Scientist: Which surface does this antibody Fv cover on its target, a DUF2513 domain-containing protein from Chloroflexota?

The target sequence is: MKRYMALILEILRFTERQCGDEHMIQPPEIDGYTPRQVHYHVGLCGEAGYLHVQASSKRGEFFIQSLTWQGHEELDKHRNGARS

The starting antibody is: VH: QVQLPESGPRLVKPSETLSLTCSVSGESISDIRADWTWIRQHPGKGLEWIGNINYRGQTLYSPSLKTRLTISIDTSKNQFYLRLNSATAADTAVYYCARDFSEYDDDLGRLIRNMVWGQGTTVTVSS VL: DIVMTQSPLSLPVTPGEPASISCRSSQSLLSNLGYNYLDWYLQKPGQSPQLLIYLASNRASGVPDRFSGSGSGTYFTLKISRVEAEDVGVYYCMQDLLNKYTFGQGTKVEIK

Computed backbone of the complex, before any changes:
């Protein structure tokens, strides 16, 4: 499955907007990507240290807990006149 | 055939720690398709989820028990564990361990699931 | 926190007759992958619970075809087309949408 940096950033933006006090949410639906692609990229966000994620070993799914410090910094880079 | 015998002390004094072991046979506890689960049933009552642990060691806990609860896994012994601190009489129950298994079946084109329960062990919290 | 509510809580039946149990969730159980994360369990007297129906409508291995599940979102039904004496016990619905389980209160099915 191909990695799309645009999808990574949309997942980080979604997580920032969902700044509720509780931690476990489903990956979002994102236009232009299949649900399988979104779940895969949530896993990549965990590997990259951008998100705290919960693995669902029984379903091959990842659930989003929160942005990490590095996740916030990565998102901020793209807000402050980001380079693609 | 997966088997999940529960073991541990059957009588626990109030304020002590309730500790149980689930010994898994017939399958590796490291199987990425499974989550390992503790569930209890109070006398004459329904089922109550306690928590689960996955192959990565990540845990999810019932909110009502979270502050007293630890679930852990030892892949070398093929076992997972329940520790419930500061036991009270309200913790008297039958305790079950279980395997919650899922995999995608290419022929059916969908997820399939299976849940295997241990036989249960009764724990009494009493003076 | 997802609350599961079963109805009825007690269901006396005559063998050969149909039976129906409903389960309501406080939130939709339909995931963005298109699955309803709702299971049905039977606990026969003196036994551990056993899985009957998974993902709302799929019979588990070895479950007779007189058992069927239906529903989506927040409302689900388990039906037994012709109750047999071996079907007595307590039926539970369970959700695990985010791998955090919640059981319904249980429905005791017994012969009248």

Colleague: It covers a basic loop carrying Lys58 and Arg59, the flanking strands with Glu61 and Phe63, a loop from Met24 to Pro27, and a helix bearing Pro35 and His39. All structures and binding changes here are computed predictions, not laboratory measurements. Numbering runs sequentially along each chain rather than by an antibody scheme. I label antibody residues heavy-chain or light-chain, and unlabelled residues are the target's. Each design is compared with the baseline, the best so far.

Scientist: What do heavy-chain Ser102Asp and light-chain Leu33Tyr do to the starting antibody?

Colleague: They make it a poorer predicted binder. The serine originally rests against Lys58, and the leucine against Pro35, His39 and Glu61. An aspartate beside a lysine looks attractive, but this design has no reliably modelled position on the target, so neither mutation can be singled out.

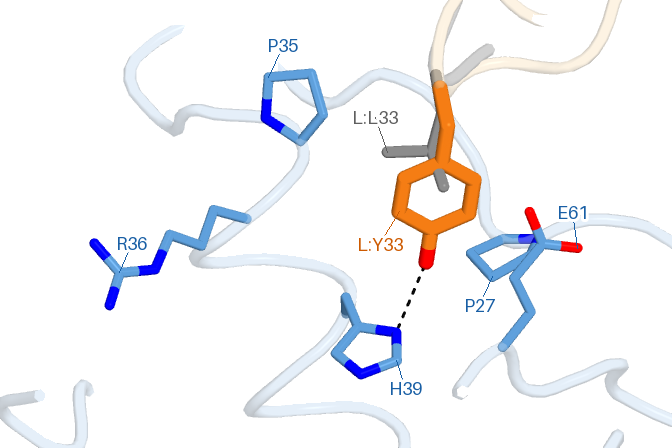
Light-chain Leu33Tyr is shown near target Pro35, His39 and Glu61, with the old side chain gray, the new one orange and target residues blue. Here and below, any dashes link polar atoms that lie close in one sampled model; only those that persist from model to model count as bonds in the text.

Scientist: What about heavy-chain Leu111Val with light-chain Tyr37Phe?

Colleague: That design is predicted to bind worse. Both original side chains lie against Arg59, and the tyrosine also hydrogen-bonds to Glu61. Shortening one and removing the other's hydroxyl may loosen their hold, though the new arrangement is uncertain.

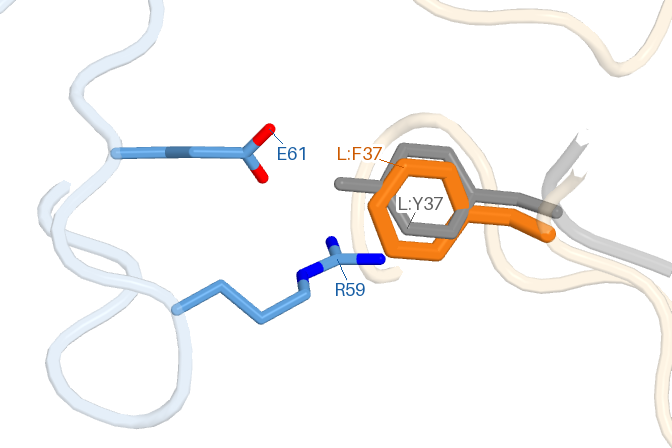
Light-chain Tyr37Phe appears with target Arg59 and Glu61.

Scientist: And heavy-chain Arg33Trp plus heavy-chain Arg113Gln?

Colleague: Predicted binding is about the same, so the baseline stays. The tryptophan contacts Ala55 and Arg59, whereas its predecessor only grazes Ser57 and Lys58. The glutamine replaces a positive charge near Lys58 and Arg59 with a hydrogen bond to Lys58. Other hydrogen bonds form too, but the second heavy-chain binding loop loses contacts with Ala55, perhaps cancelling the gains.

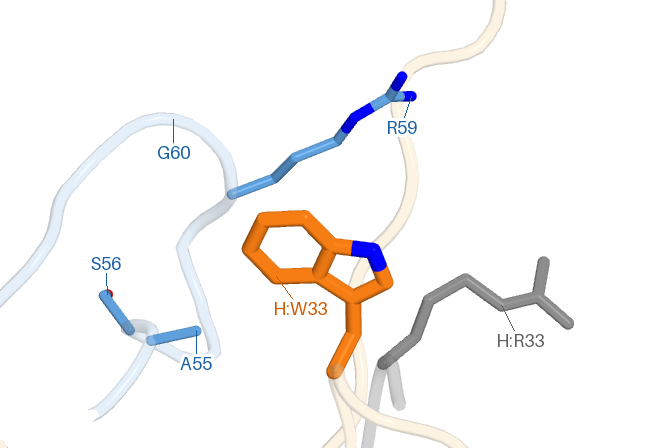
Heavy-chain Arg33Trp is drawn with target Ala55 and Arg59, the old binder overlaid on the new pose.

Scientist: How do light-chain Tyr37Met and light-chain Leu98Ile fare?

Colleague: They are expected to leave affinity roughly unchanged and are not kept. Isoleucine preserves the leucine's hydrophobic contacts with Met24 and Phe63. Methionine gives up the tyrosine's contacts with Arg59 and Glu61, suggesting that those are dispensable in this setting.

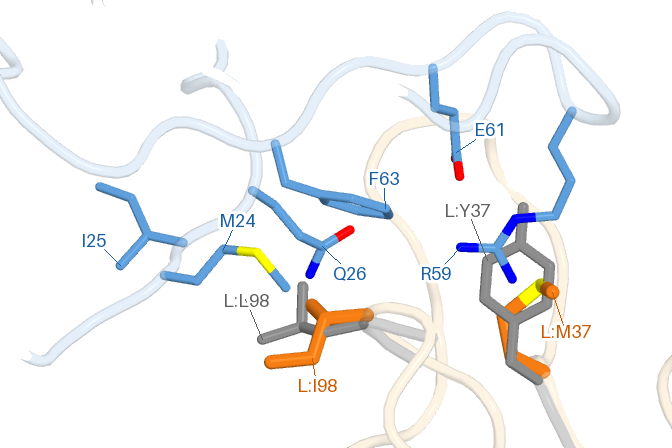
Light-chain Leu98Ile and light-chain Tyr37Met appear with target Met24, Arg59, Glu61 and Phe63.

Scientist: What about heavy-chain Gln58Ser with light-chain Asp96Trp?

Colleague: The design is predicted to bind far more weakly. The glutamine hydrogen-bonds to the backbone of Val53 and Ala55, while the aspartate forms salt bridges with Lys58 and Arg59. A shorter side chain and a bulky neutral ring plausibly disrupt these contacts, but no dependable complex emerges.

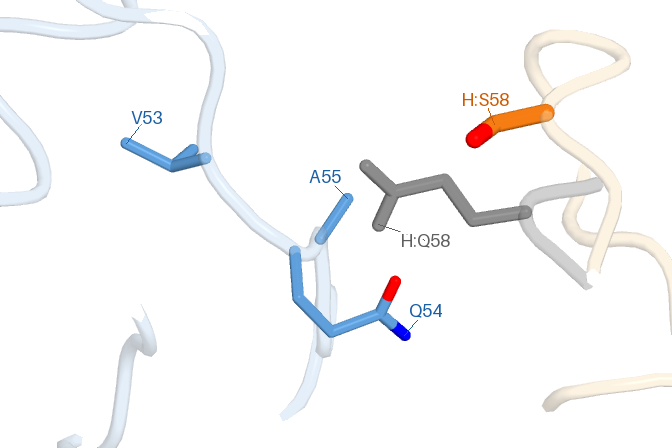
Heavy-chain Gln58Ser is shown beside target Val53, Gln54 and Ala55.

Scientist: And heavy-chain Ala34Pro with light-chain Leu98Pro?

Colleague: That is a much poorer predicted binder. The alanine hardly reaches the target, but the leucine sits on Met24 and Phe63. Proline restricts the backbone and could distort either loop. The new placement is too uncertain to confirm that.

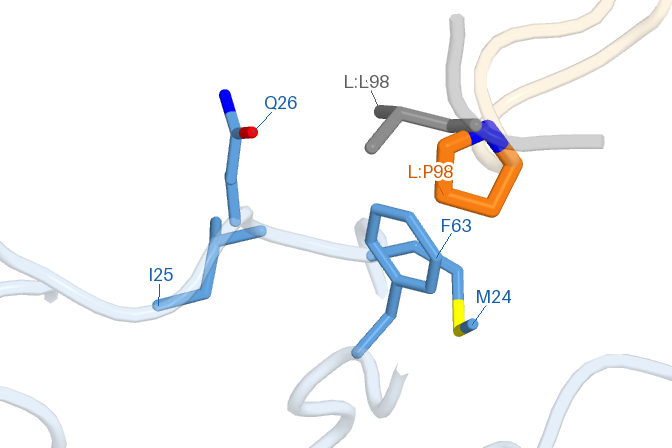
Light-chain Leu98Pro appears with target Met24, Ile25, Gln26 and Phe63.

Scientist: What if light-chain Asn32Ser accompanies light-chain Tyr37Phe?

Colleague: This is a comparable predicted binder, so the starting antibody remains the baseline. Serine retains the hydrogen bonds to Gln26 and His39 but loses the one to the Pro27 backbone. Phenylalanine touches Lys58 instead of Arg59 and Glu61. The tyrosine's hydroxyl can apparently go without a net cost, at least in this pairing.

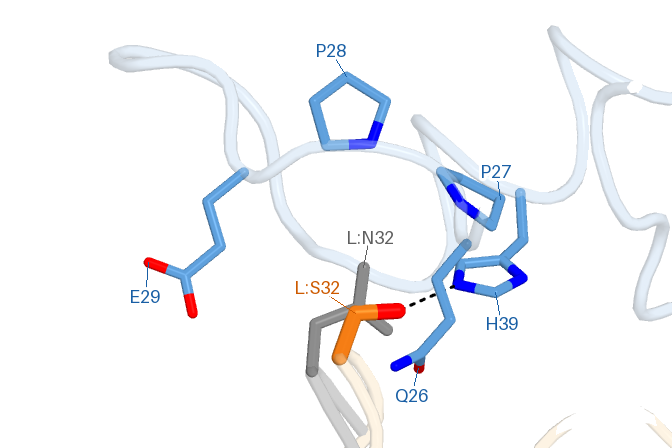
Light-chain Asn32Ser is drawn with target Gln26, Pro27 and His39.

Scientist: What happens when heavy-chain Ala34Pro is paired with light-chain Leu97Ser?

Colleague: The pair is expected to reduce affinity. The alanine only brushes Ser57 and Lys58, and the leucine Gln26 and Phe63. With no trustworthy new structure, contacts don't explain the loss.

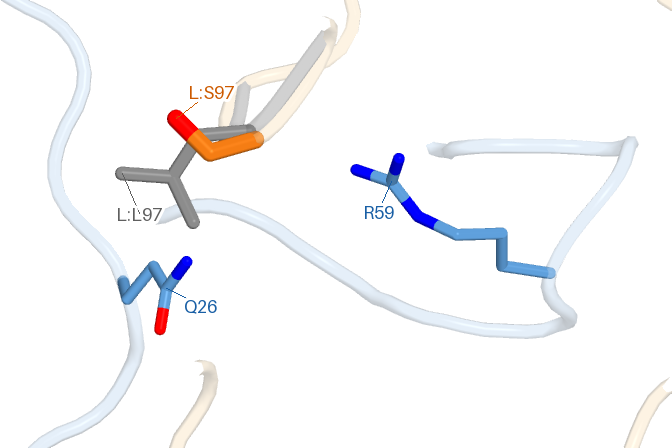
Light-chain Leu97Ser is shown with target Gln26 and Arg59.

Scientist: How about heavy-chain Tyr55Phe and light-chain Tyr101Phe?

Colleague: This design is predicted to bind better and becomes the baseline. The heavy-chain tyrosine rests on Ser57 and the light-chain one skims Lys58, yet neither phenylalanine keeps a steady contact. Elsewhere, light-chain Tyr37 and the backbone of light-chain Leu97 gain hydrogen bonds to Arg59, while some heavy-chain contacts with Val53 and Ala55 disappear. The benefit may come indirectly, from a shift in how the antibody sits.

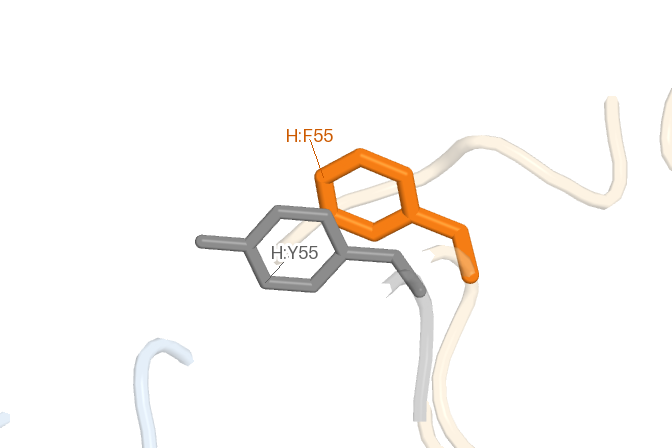
Heavy-chain Tyr55Phe is shown with the old binder overlaid on the new pose and no target residue close enough to draw.

Scientist: What do light-chain Asn32Thr and light-chain Leu98Phe do from there?

Colleague: They are expected to enhance affinity, and both are kept. Threonine preserves the hydrogen bonds to Gln26 and His39, drops the one to Pro27, and packs against Gln26. Phenylalanine covers Met24, Ile25 and Phe63 as the leucine does, and also reaches Gln26. Fuller packing around that glutamine probably helps, though the credit cannot be divided.

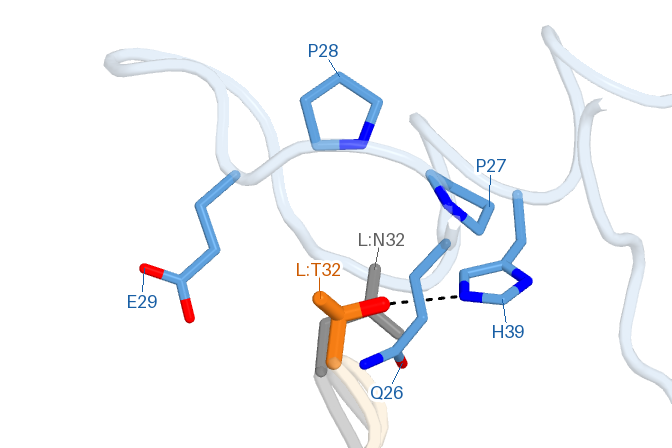
Light-chain Asn32Thr appears with target Gln26, Pro27 and His39.

Scientist: And light-chain Ser31Gly with light-chain Phe98Pro?

Colleague: The design is predicted to bind far worse. The serine is only marginally in touch with Gln26 and Glu61, but the phenylalanine spans the patch around Met24 and Phe63. No convincing placement remains. Lost packing and altered loop shape would fit both designs with proline here, though each carries another mutation.

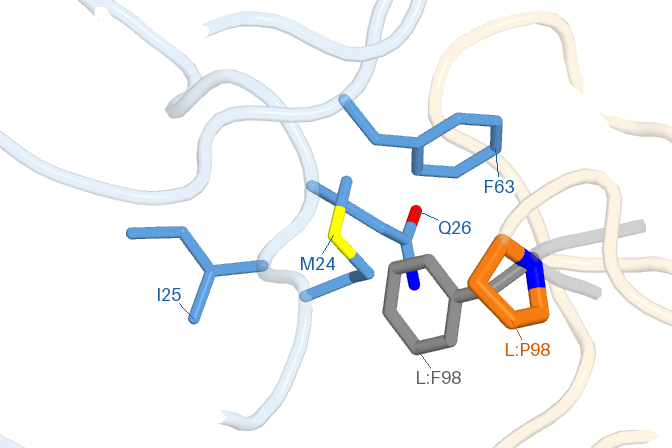
Light-chain Phe98Pro is drawn with target Met24, Ile25, Gln26 and Phe63.

Scientist: What about light-chain Leu33Tyr, now with light-chain Asn99Leu?

Colleague: This one is predicted to bind more tightly and is the new baseline. Tyrosine keeps contact with His39 and Glu61, trades Pro35 and Arg36 for Pro27, and hydrogen-bonds to the Phe62 backbone. The new leucine exchanges the asparagine's hydrogen bond to Lys58 for packing against Ser56, Arg59 and Phe63, which may suit a nonpolar side chain. The same tyrosine appears in an earlier, poorer design, so its partner mutation or background seems to matter.

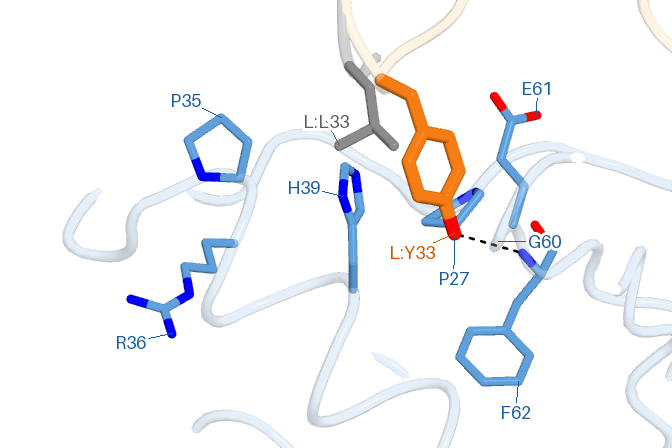
Light-chain Leu33Tyr is shown with target Pro27, His39, Glu61 and Phe62.

Scientist: How does light-chain Ser31Tyr plus light-chain Leu97Asn compare?

Colleague: It is a far poorer predicted binder. The serine lies at the fringe of Gln26 and Glu61, and the leucine bonds to Arg59 through its backbone, as asparagine also could. The new complex is uncertain, and these contacts leave the drop unexplained.

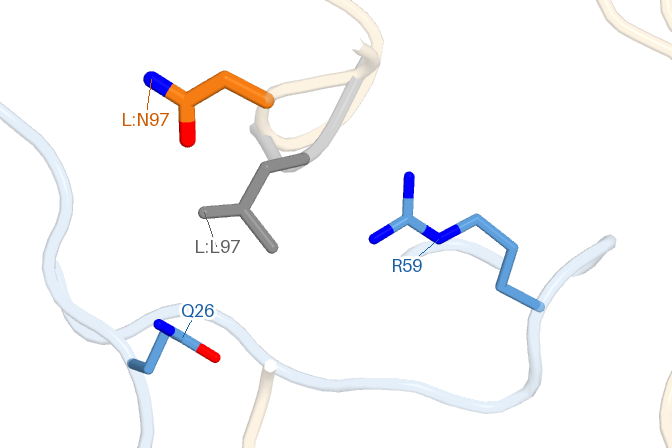
Light-chain Leu97Asn appears with target Gln26 and Arg59, the variant overlaid on the earlier design's pose.

Scientist: What of heavy-chain Asp35Ser and light-chain Tyr37Leu?

Colleague: They are expected to reduce affinity sharply. The aspartate forms a salt bridge with Lys58, and the tyrosine hydrogen-bonds to Arg59 and Glu61. Since some earlier designs tolerate replacing the tyrosine, the lost charge is a reasonable suspect. However, the baseline is now different, and this design has no reliable structure.

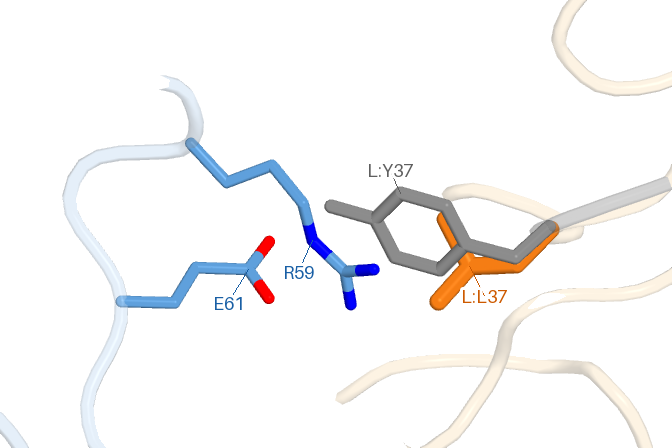
Light-chain Tyr37Leu is drawn with target Arg59 and Glu61, the variant superimposed on the earlier design's pose.

Scientist: And light-chain Leu97Met with light-chain Leu99Tyr?

Colleague: That design is predicted to bind much more weakly. Methionine keeps the backbone bond to Arg59, and tyrosine retains the leucine's packing partners while adding hydrogen bonds to Ser56 and Glu61. But light-chain Phe98 leaves Met24, and light-chain Tyr37 loses its bond to Arg59. The larger ring may unsettle its neighbours.

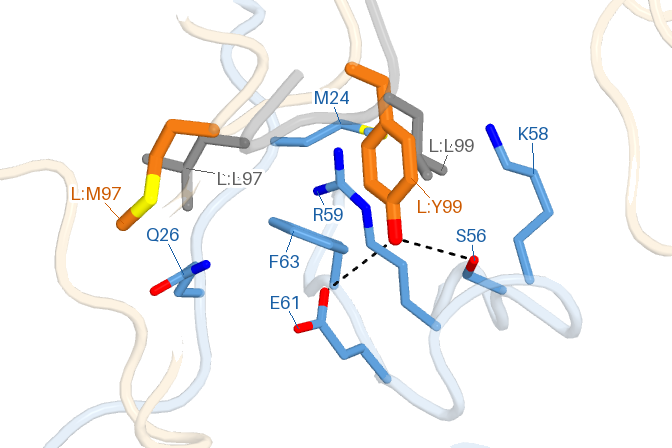
Light-chain Leu99Tyr and light-chain Leu97Met appear with target Ser56, Arg59, Glu61 and Phe63.

Scientist: What does heavy-chain Ser102Asp do alongside light-chain Leu97Arg?

Colleague: Together they give a much poorer predicted binder. Aspartate adds a salt bridge to the serine's contact with Lys58, and arginine adds a hydrogen bond to Gln26 while keeping the backbone bond to Arg59. Meanwhile, heavy-chain Asp35 loses its own bridge to Lys58, and heavy-chain Leu111 comes off Arg59. The extra acid may compete with an existing partner.

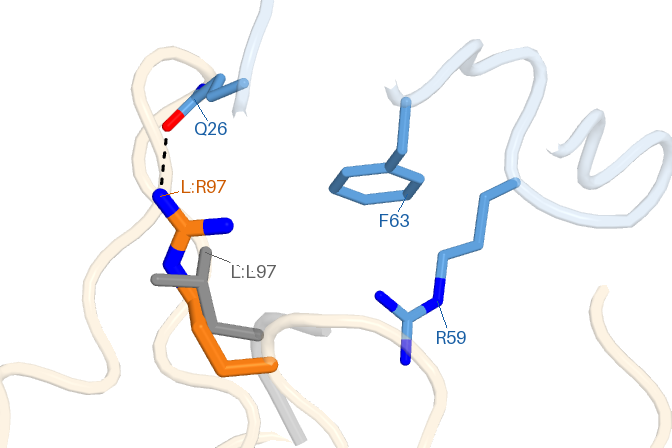
Light-chain Leu97Arg is shown with target Gln26, Arg59 and Phe63.

Scientist: How about light-chain Tyr37Arg and light-chain Leu99Ser?

Colleague: The antibody is predicted to bind far worse. Both original residues contact Arg59. The new arginine could repel it, and serine offers little packing for Phe63, but the complex is too uncertain to test either idea.

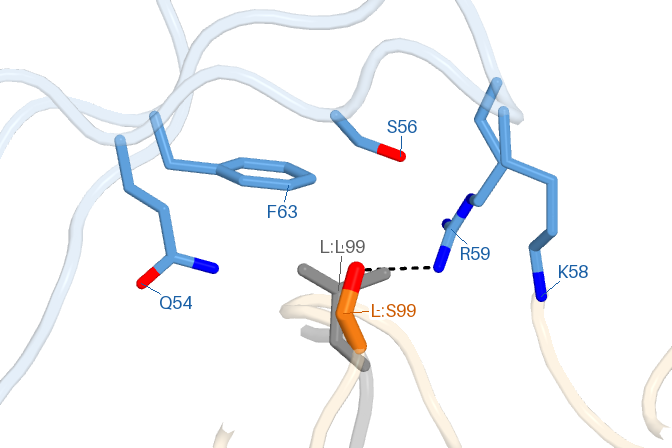
Light-chain Leu99Ser appears with target Ser56, Arg59 and Phe63.

Scientist: And light-chain Thr32Val with light-chain Tyr33Ile?

Colleague: This design is predicted to bind more weakly. Valine holds Gln26 but lacks the threonine's hydrogen bonds to Pro27 and His39. Isoleucine still touches His39 and Glu61 but loses Pro27 and the bond to Phe62. Both mutations remove a hydroxyl, suggesting that the target backbone here prefers polar partners.

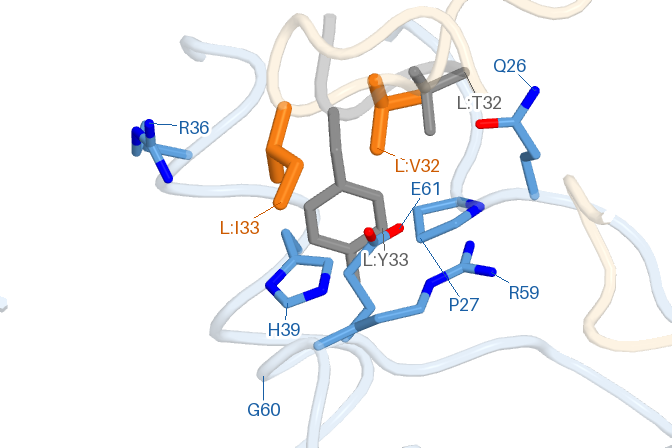
Light-chain Thr32Val and light-chain Tyr33Ile are drawn with target Gln26, Pro27, His39 and Glu61.

Scientist: Which design is best overall?

Colleague: The standing baseline, a far better predicted binder than the start. It carries heavy-chain Tyr55Phe and the light-chain mutations Asn32Thr, Leu33Tyr, Leu98Phe, Asn99Leu and Tyr101Phe.

Its sequence is: VH: QVQLPESGPRLVKPSETLSLTCSVSGESISDIRADWTWIRQHPGKGLEWIGNINFRGQTLYSPSLKTRLTISIDTSKNQFYLRLNSATAADTAVYYCARDFSEYDDDLGRLIRNMVWGQGTTVTVSS VL: DIVMTQSPLSLPVTPGEPASISCRSSQSLLSTYGYNYLDWYLQKPGQSPQLLIYLASNRASGVPDRFSGSGSGTYFTLKISRVEAEDVGVYYCMQDLFLKFTFGQGTKVEIK

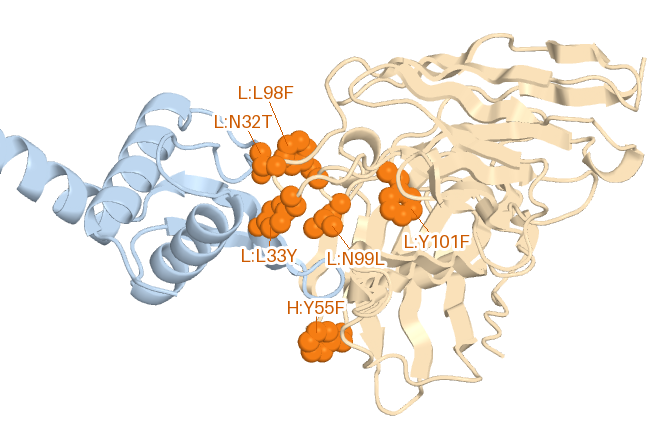
The whole final complex shows the target in pale blue, the binder in pale orange and the side chains that differ from the start as orange spheres.

Scientist: So what does this target want from a binder?

Colleague: The predictions favor acids at heavy-chain positions 35 and 100 to meet Lys58, with Arg59 held by heavy-chain Leu111, light-chain Tyr37 and the light-chain backbone at 96 and 97. They favor hydrophobic side chains over Phe63, namely phenylalanine at light-chain 98 and leucine at light-chain 99. Near Pro27 and His39, they prefer residues that both pack and hydrogen-bond, as light-chain Thr32 and light-chain Tyr33 do.

Because the mutations come in pairs, the warnings are tentative. The predictions discourage proline at heavy-chain 34 or light-chain 98, removing the acid at heavy-chain 35 or light-chain 96, and adding one at heavy-chain 102. They also argue against replacing light-chain Ser31 or light-chain Leu97, or putting tyrosine or serine at light-chain 99. An added hydrogen bond or salt bridge is no assurance of better predicted binding when established contacts give way around it.